Client: The target, a helix-turn-helix domain-containing protein from Streptomyces, mixes oily side chains with charged ones across its helices and loops. How does a binder cover the first kind without leaving the second short of partners?

The target is: MAAAQTCDLPDTSTEPDADEVDFDPTLLALTVEEAARRLSVGRTTMYALIRAGAVRTVPIGRLRRVPVQALSDYLADRMQSNSQSAVA

The starting minibinder is: GEGDDESDAAKARRRALMSPREKLKQDLRFLKRLLRITEDDRRRLQRYARRVRKKPRFSARARRQYREALARLRRLARMLRRHIRMLKRKIAA

In silico complex, binder last:
């Protein structure tokens, strides 16, 4: 049996609580490439948006992902500012 | 990713050569695609929630997160529909 949380198996979490299920964070989390495709921008532009904080990311596993909610927030802001030509 | 085959600068140059009416039609196609994607995301979220809601472990926190995500997608869809209607009117004029 795996020891405490310092081992390879988190022993207190090997069986999820029967009355609790967390929201799956991967359900609506895009790769950077998928997010760029939705915005019709190139990879370089997408990373610039992420660096500027215009599109937030979260870590999921080893990768940074773009929650669809972050993308929708960005689009809402763009549409309020009456953006026209920056998106293909 | 297929999104990096053509630079954003090249896309902007092509758009600069388009007529105002052609730009409106391009924007309309883009918004319609985004609306379809947003509605697909909403359907995926609802399908997921239907599966997990049958489990005894669907927590109050998870329900709250689901409702918030759904509300955000619905709000975006409403905004997209509003802009699509505006563009259609401009094109028809």
């Amino acid at each position: 049996m795996a020891a405490a949380q310092t081992c390879d198996l988190p022993d207190t979490s090997t069986e999820p609580d029967a009355d609790e299920v967390d929201f799956d964070p991967t359900l609506l989390a895009l790769t950077v490439e998928e997010a760029a495709r939705r915005l019709s921008v190139g990879r370089t532009t997408m990373y610039a948006l992420i660096r500027a904080g215009a599109v937030r990311t979260v870590p999921i596993g080893r990768l940074r992902r773009v929650p669809v909610q972050a993308l929708s927030d960005y689009l809402a802001d763009r549409m309020q500012s009456n953006s026209q030509s920056a998106v293909a | 990713g297929e999104g990096d085959d053509e630079s954003d600068a090249a896309k902007a140059r092509r758009r600069a050569l388009m007529s105002p009416r052609e730009k409106l039609k391009q924007d309309l196609r883009f918004l319609k695609r985004l609306l379809r994607i947003t509605e697909d995301d909403r359907r995926r979220l609802q399908r997921y929630a239907r599966r997990v809601r049958k489990k005894p472990r669907f927590s109050a926190r998870a329900r709250r997160q689901y409702r918030e995500a759904l509300a955000r997608l619905r709000r975006l869809a409403r905004m997209l529909r509003r802009h699509i209607r505006m563009l259609k009117r401009k094109i028809a004029a």

Consultant: We can compare mutants, each built on the best so far, the working design. All structures and effects on binding here are computed, not measured. Changes are always in the binder, and the residues they touch are the target's.

Client: Take P56K with H83T. Pro56, in a loop, grazes target Glu20, and His83, on helix 3, rests on target Met79.

Consultant: Predicted binding is about the same, so neither is kept. Lys56 lies against Asp19 and Val21, while Thr83 hardly reaches Met79. A gain may offset a loss.

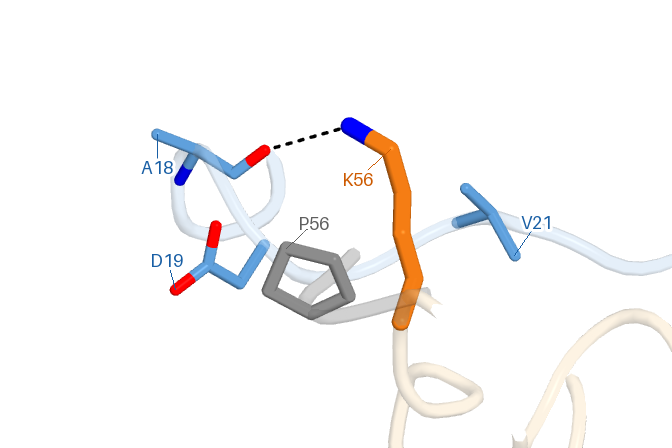
P56K near target Asp19 and Val21, with the old side chain gray, the new one orange and the target blue. Throughout, dashed lines are the polar contacts of just the one model drawn; the text follows the consensus of the predictions, so the two can differ.

Client: What about D41I with R57A? Asp41, on helix 2, touches target Leu28 and Val68 and forms a salt bridge with Arg38. Loop residue Arg57 meets target Asp17, Asp19 and Glu20 and pairs backbones with Val21.

Consultant: This mutant is less likely to bind, by the model. Ile41 keeps only the nonpolar contacts, Ala57 only Glu20, and the binder shifts. Either loss of charge pairing could be responsible.

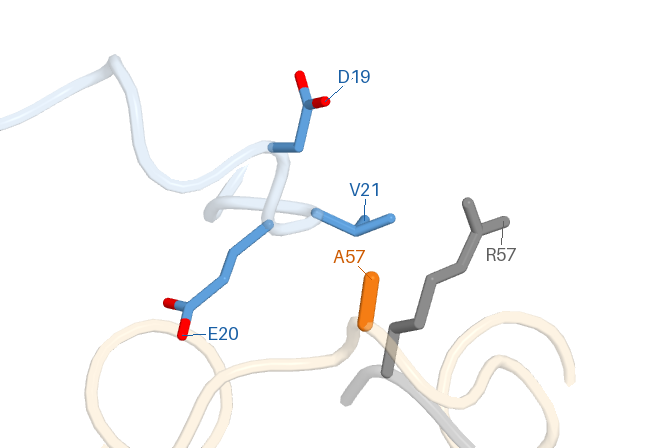
R57A near target Asp19, Glu20 and Val21, with the old binder laid onto the new pose.

Client: And A62M with H83L, on helix 3? Ala62 sits against target Asp22 and Phe23, and His83 against Met79.

Consultant: They are predicted to weaken binding greatly. No reliable placement emerges, so it is only a guess that methionine overfills alanine's space.

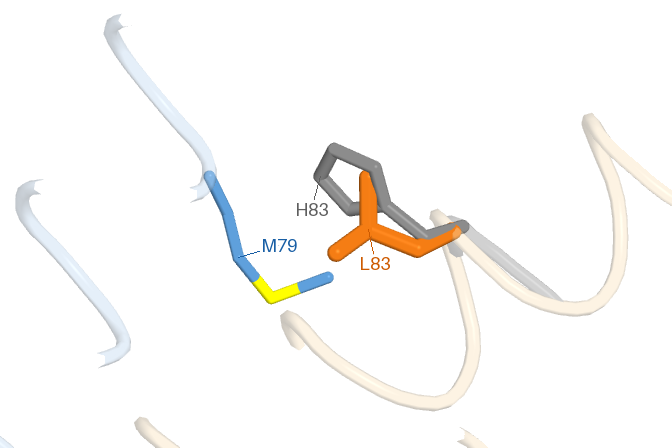
H83L beside target Met79, laid onto the earlier design's pose.

Client: L31H with D41P? Leu31, on helix 2, brushes target Met79, and Asp41 pairs with Arg38.

Consultant: Binding is far less likely, by the model, which finds no dependable arrangement. Proline removes the charge and may also distort the helix.

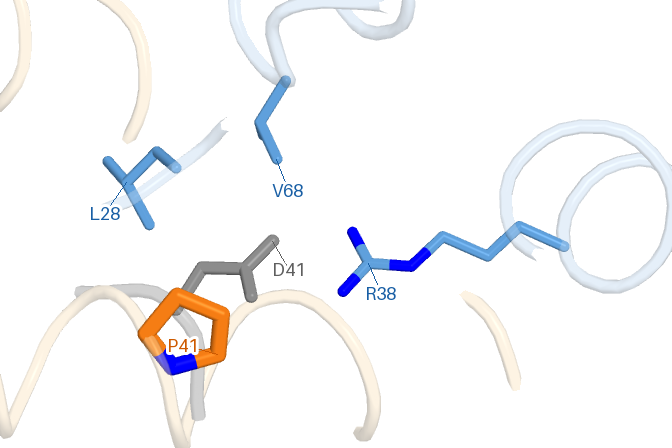
D41P near target Leu28, Arg38 and Val68, laid onto the earlier design's pose.

Client: Q26D with M79D? Gln26, on helix 2, skims target Ala88. The binder's Met79, on helix 3, lies against target Ala76 and Met79.

Consultant: Predicted binding weakens sharply, and the placement is uncertain. Burying a carboxylate against that nonpolar patch is plausibly costly.

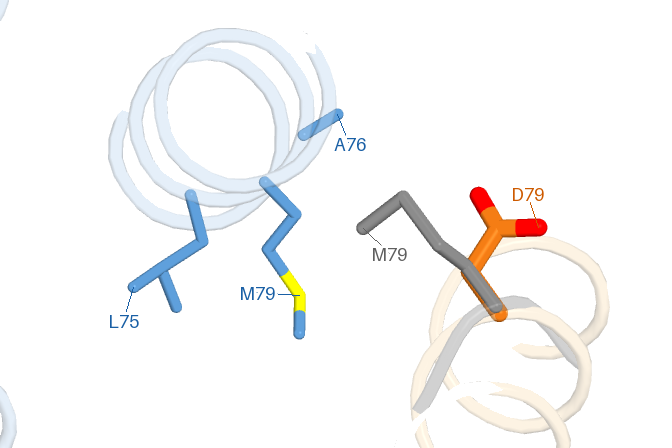
M79D near target Leu75, Ala76 and Met79, laid onto the earlier design's pose.

Client: R44E with A69V? Arg44, on helix 2, sits near the similarly charged target Arg38. Ala69, on helix 3, just reaches Gln69.

Consultant: This mutant is much less likely to bind, by the model, and has no trustworthy structure to explain why. Reversing the charge looks helpful on paper, but valine might crowd the interface.

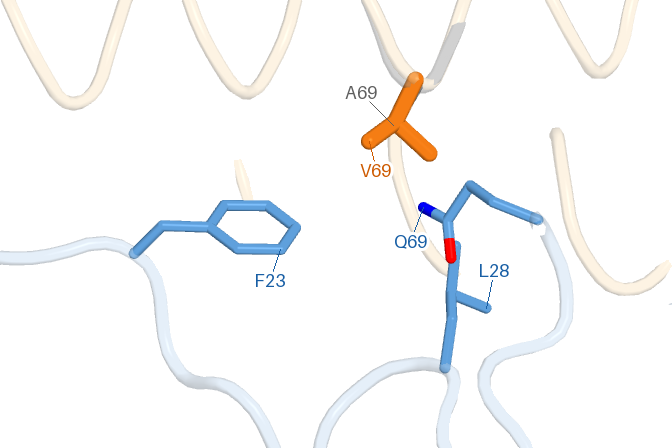
A69V near target Phe23, Leu28 and Gln69, laid onto the earlier design's pose.

Client: P56A with R64W? Pro56 grazes target Glu20, and Arg64, on helix 3, has no consistent partner.

Consultant: The pair is predicted to strengthen binding, and both enter the working design. Ala56 only brushes Asp19 and Val21, and Trp64 finds no lasting contact. Binder Phe58 now meets target Val21, and binder Met79 meets Gln80. The loop may settle better without proline, but neither change can be credited alone.

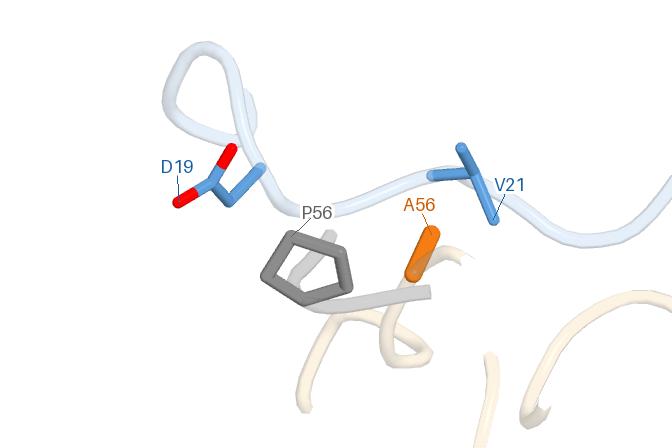
P56A near target Asp19 and Val21, with the old binder laid onto the new pose.

Client: F30H with D41F? Phe30, on helix 2, covers target Leu39, Ser40, Val87 and Ala88, while Asp41 pairs with Arg38.

Consultant: By the model, binding becomes far less likely, with no convincing placement. Losing both nonpolar cover and a salt bridge could explain it.

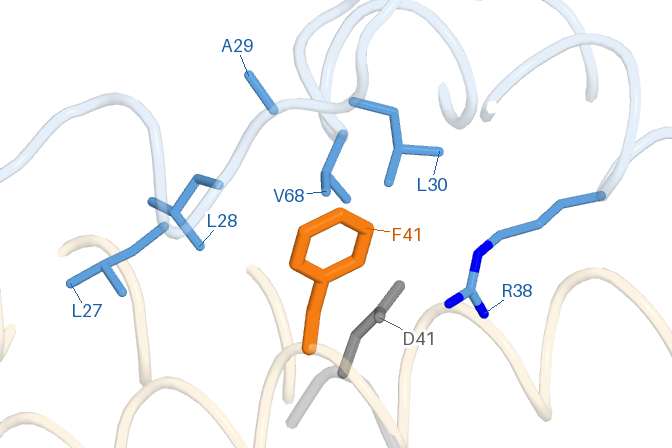
D41F among target Leu27, Leu28, Arg38 and Val68.

Client: L31Y with L34Q, on helix 2? Leu31 now touches target Val87, and Leu34 touches Leu75.

Consultant: This mutant is more likely to bind, by the model, and becomes the working design. Tyr31 rests on target Met79. Gln34 retains Leu75 and adds a hydrogen bond to the Arg38 backbone, while binder Phe30 moves onto Leu75. Glutamine may suit this boundary between oily and polar surface, though tyrosine could contribute too.

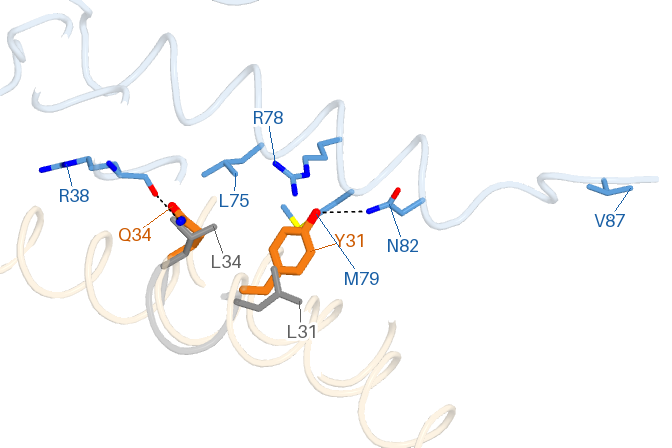
L34Q and L31Y near target Arg38, Leu75 and Met79.

Client: F30W with D41G? Phe30 now lies on target Leu39, Leu75 and Arg78, and Asp41 meets Leu28 and Arg38.

Consultant: A large weakening of binding is predicted. Trp30 keeps those contacts and hydrogen-bonds to the Leu39 backbone, but Gly41 holds nothing. The missing salt bridge and glycine's flexibility are the likelier causes.

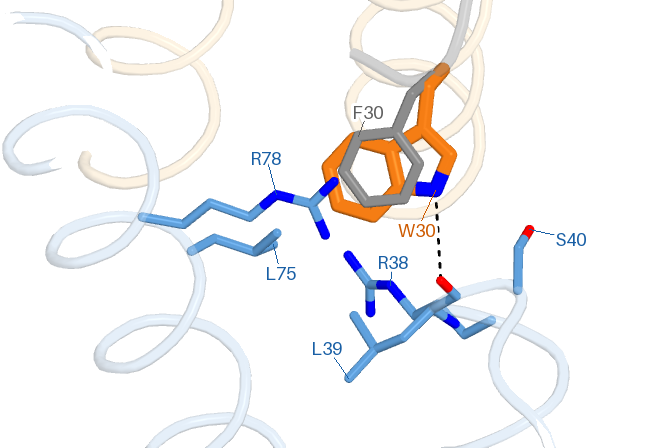
F30W near target Leu39, Leu75 and Arg78.

Client: D41Y with L80M? Asp41 has those same partners, and Leu80, on helix 3, touches target Met79.

Consultant: The model makes this one far less likely to bind. Met80 preserves its contact. Tyr41 touches Val68 and hydrogen-bonds to the Leu27 backbone, which apparently cannot replace the charge pair.

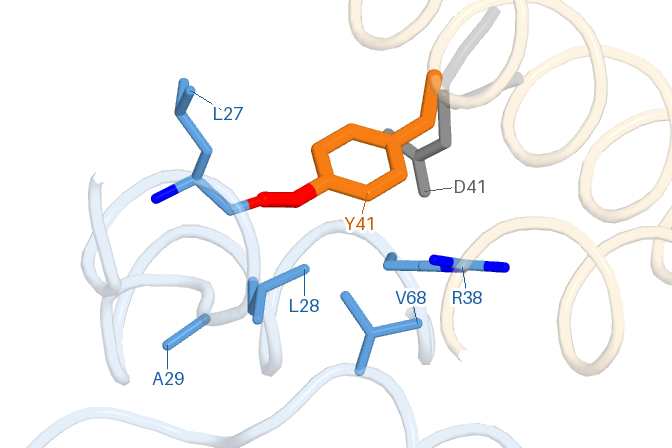
D41Y near target Leu27, Arg38 and Val68.

Client: R44Q with H83I? Arg44, still near target Arg38, hydrogen-bonds to the Leu27 backbone. His83 rests on target Met79.

Consultant: Together they are predicted to weaken binding. Gln44 touches Leu27 without the hydrogen bond, and Ile83 stays on Met79. These contacts don't clearly explain the decline.

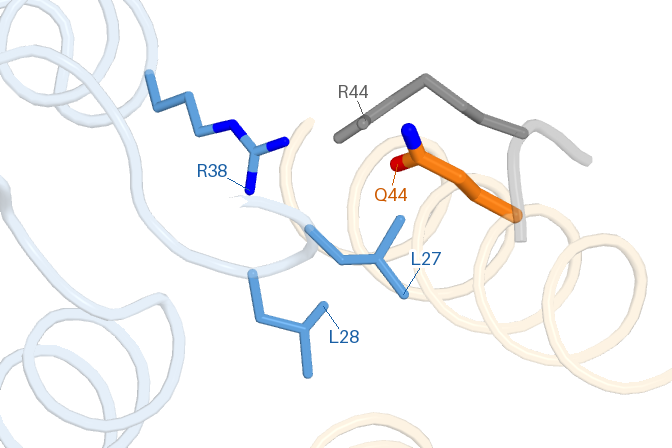
R44Q near target Leu27, Leu28 and Arg38.

Client: K11D with L80V? Lys11, on helix 1, skims target Ser40, and Leu80 touches Met79.

Consultant: Predicted binding hardly moves, so the working design stands. Asp11 has no steady partner, and Val80 still reaches target Met79, suggesting a smaller nonpolar group suffices.

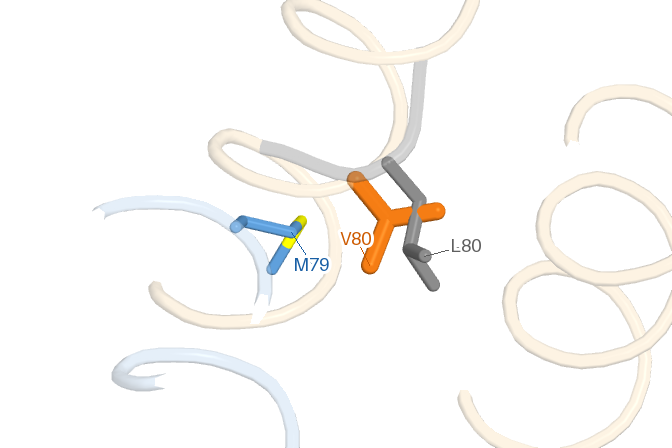
L80V beside target Met79.

Client: R44E with L76Q? Arg44 bonds to the target's Leu27 backbone, and Leu76, on helix 3, lies against Ser72.

Consultant: The mutant is about as likely to bind, by the model, and isn't kept. Glu44 touches Leu27, and Gln76 hydrogen-bonds to Ser72. Since R44E is tolerated here, A69V looks more suspect in the earlier pairing, although the surrounding design differs.

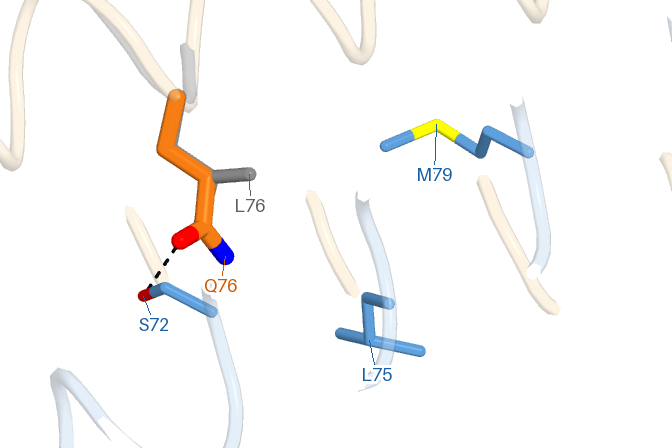
L76Q near target Ser72, Leu75 and Met79.

Client: A56S with Q65I? Ala56 brushes target Asp19 and Val21, and Gln65, on helix 3, meets Phe23.

Consultant: They leave predicted binding essentially unchanged, and neither is carried forward. Both new residues keep the old contacts, which probably explains it.

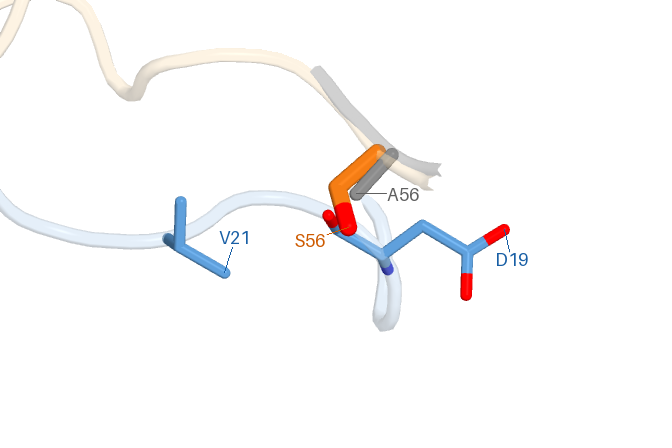
A56S near target Asp19 and Val21.

Client: D41N with L45V? Asp41 pairs with target Arg38, and Leu45, a turn along helix 2, touches Phe23.

Consultant: Binding is predicted to weaken greatly. Asn41 only grazes Arg38 and Val68, and Val45 meets Leu28 instead of Phe23. Asparagine has nearly aspartate's shape, which points to charge, though shortening Leu45 may also hurt.

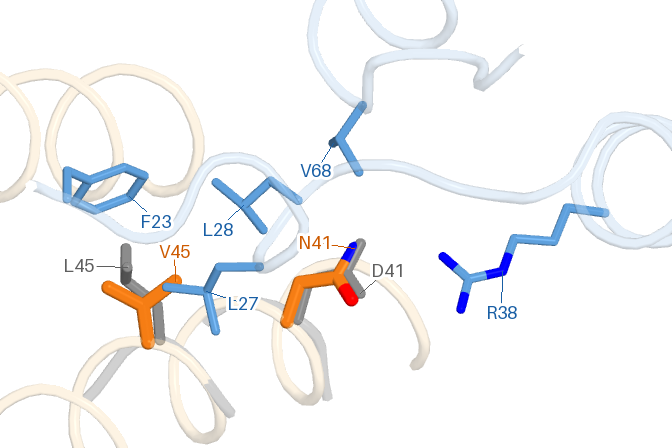
D41N and L45V near target Phe23, Leu28 and Arg38.

Client: Y31W with H83N? Both old residues rest on target Met79.

Consultant: Binding is about equally likely, by the model, so the working design stays. Trp31 spreads over target Leu75, Arg78 and Met79, and Asn83 keeps its contact. Binder Tyr66 loses Phe23, perhaps cancelling any gain.

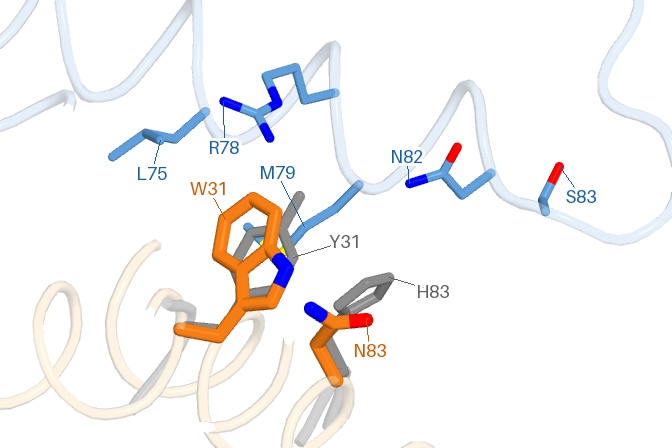
Y31W and H83N near target Leu75, Arg78 and Met79.

Client: Which design ranks best overall?

Consultant: The one carrying L31Y, L34Q, P56A and R64W. By the model, it is far more likely to bind than the start, and its interface is confidently predicted.

Its sequence is: GEGDDESDAAKARRRALMSPREKLKQDLRFYKRQLRITEDDRRRLQRYARRVRKKARFSARARWQYREALARLRRLARMLRRHIRMLKRKIAA

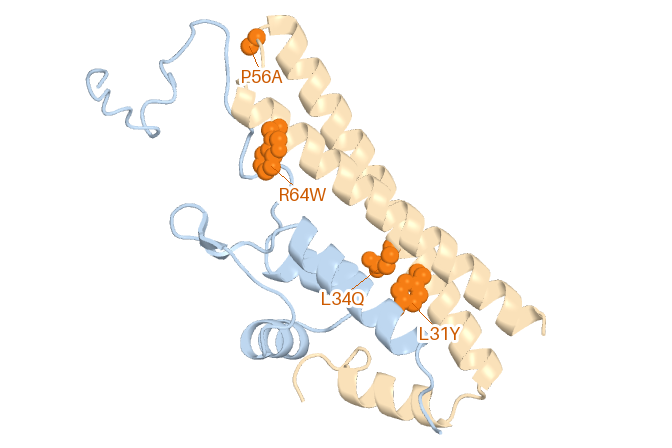
The final complex, with the target pale blue, the binder pale orange and side chains that differ from the start as orange spheres.

Client: So what does this target want from a binder?

Consultant: The predictions favor aspartate at binder position 41, facing target Arg38. Every mutant replacing it fares worse, though each carries a second change. Binder Arg33 and Gln34 add hydrogen bonds to that arginine's backbone, and Asp8 bonds to target Gly42 and Thr45.

On either side, the predictions favor nonpolar cover. Binder Leu45, Tyr48 and the small Ala62 gather around target Phe23, while the binder's loop pairs backbones with Val21. Aromatic residues at 30 and 31 and nonpolar ones at 79 and 80 cover the target's Leu75 and Met79 patch.

Binder positions 11, 65 and 76 appear tolerant, and 83 accepts small polar residues. Going by the paired changes, avoid losing the charge at 41, adding one at 79, enlarging 62 or 69, or placing leucine or isoleucine at 83.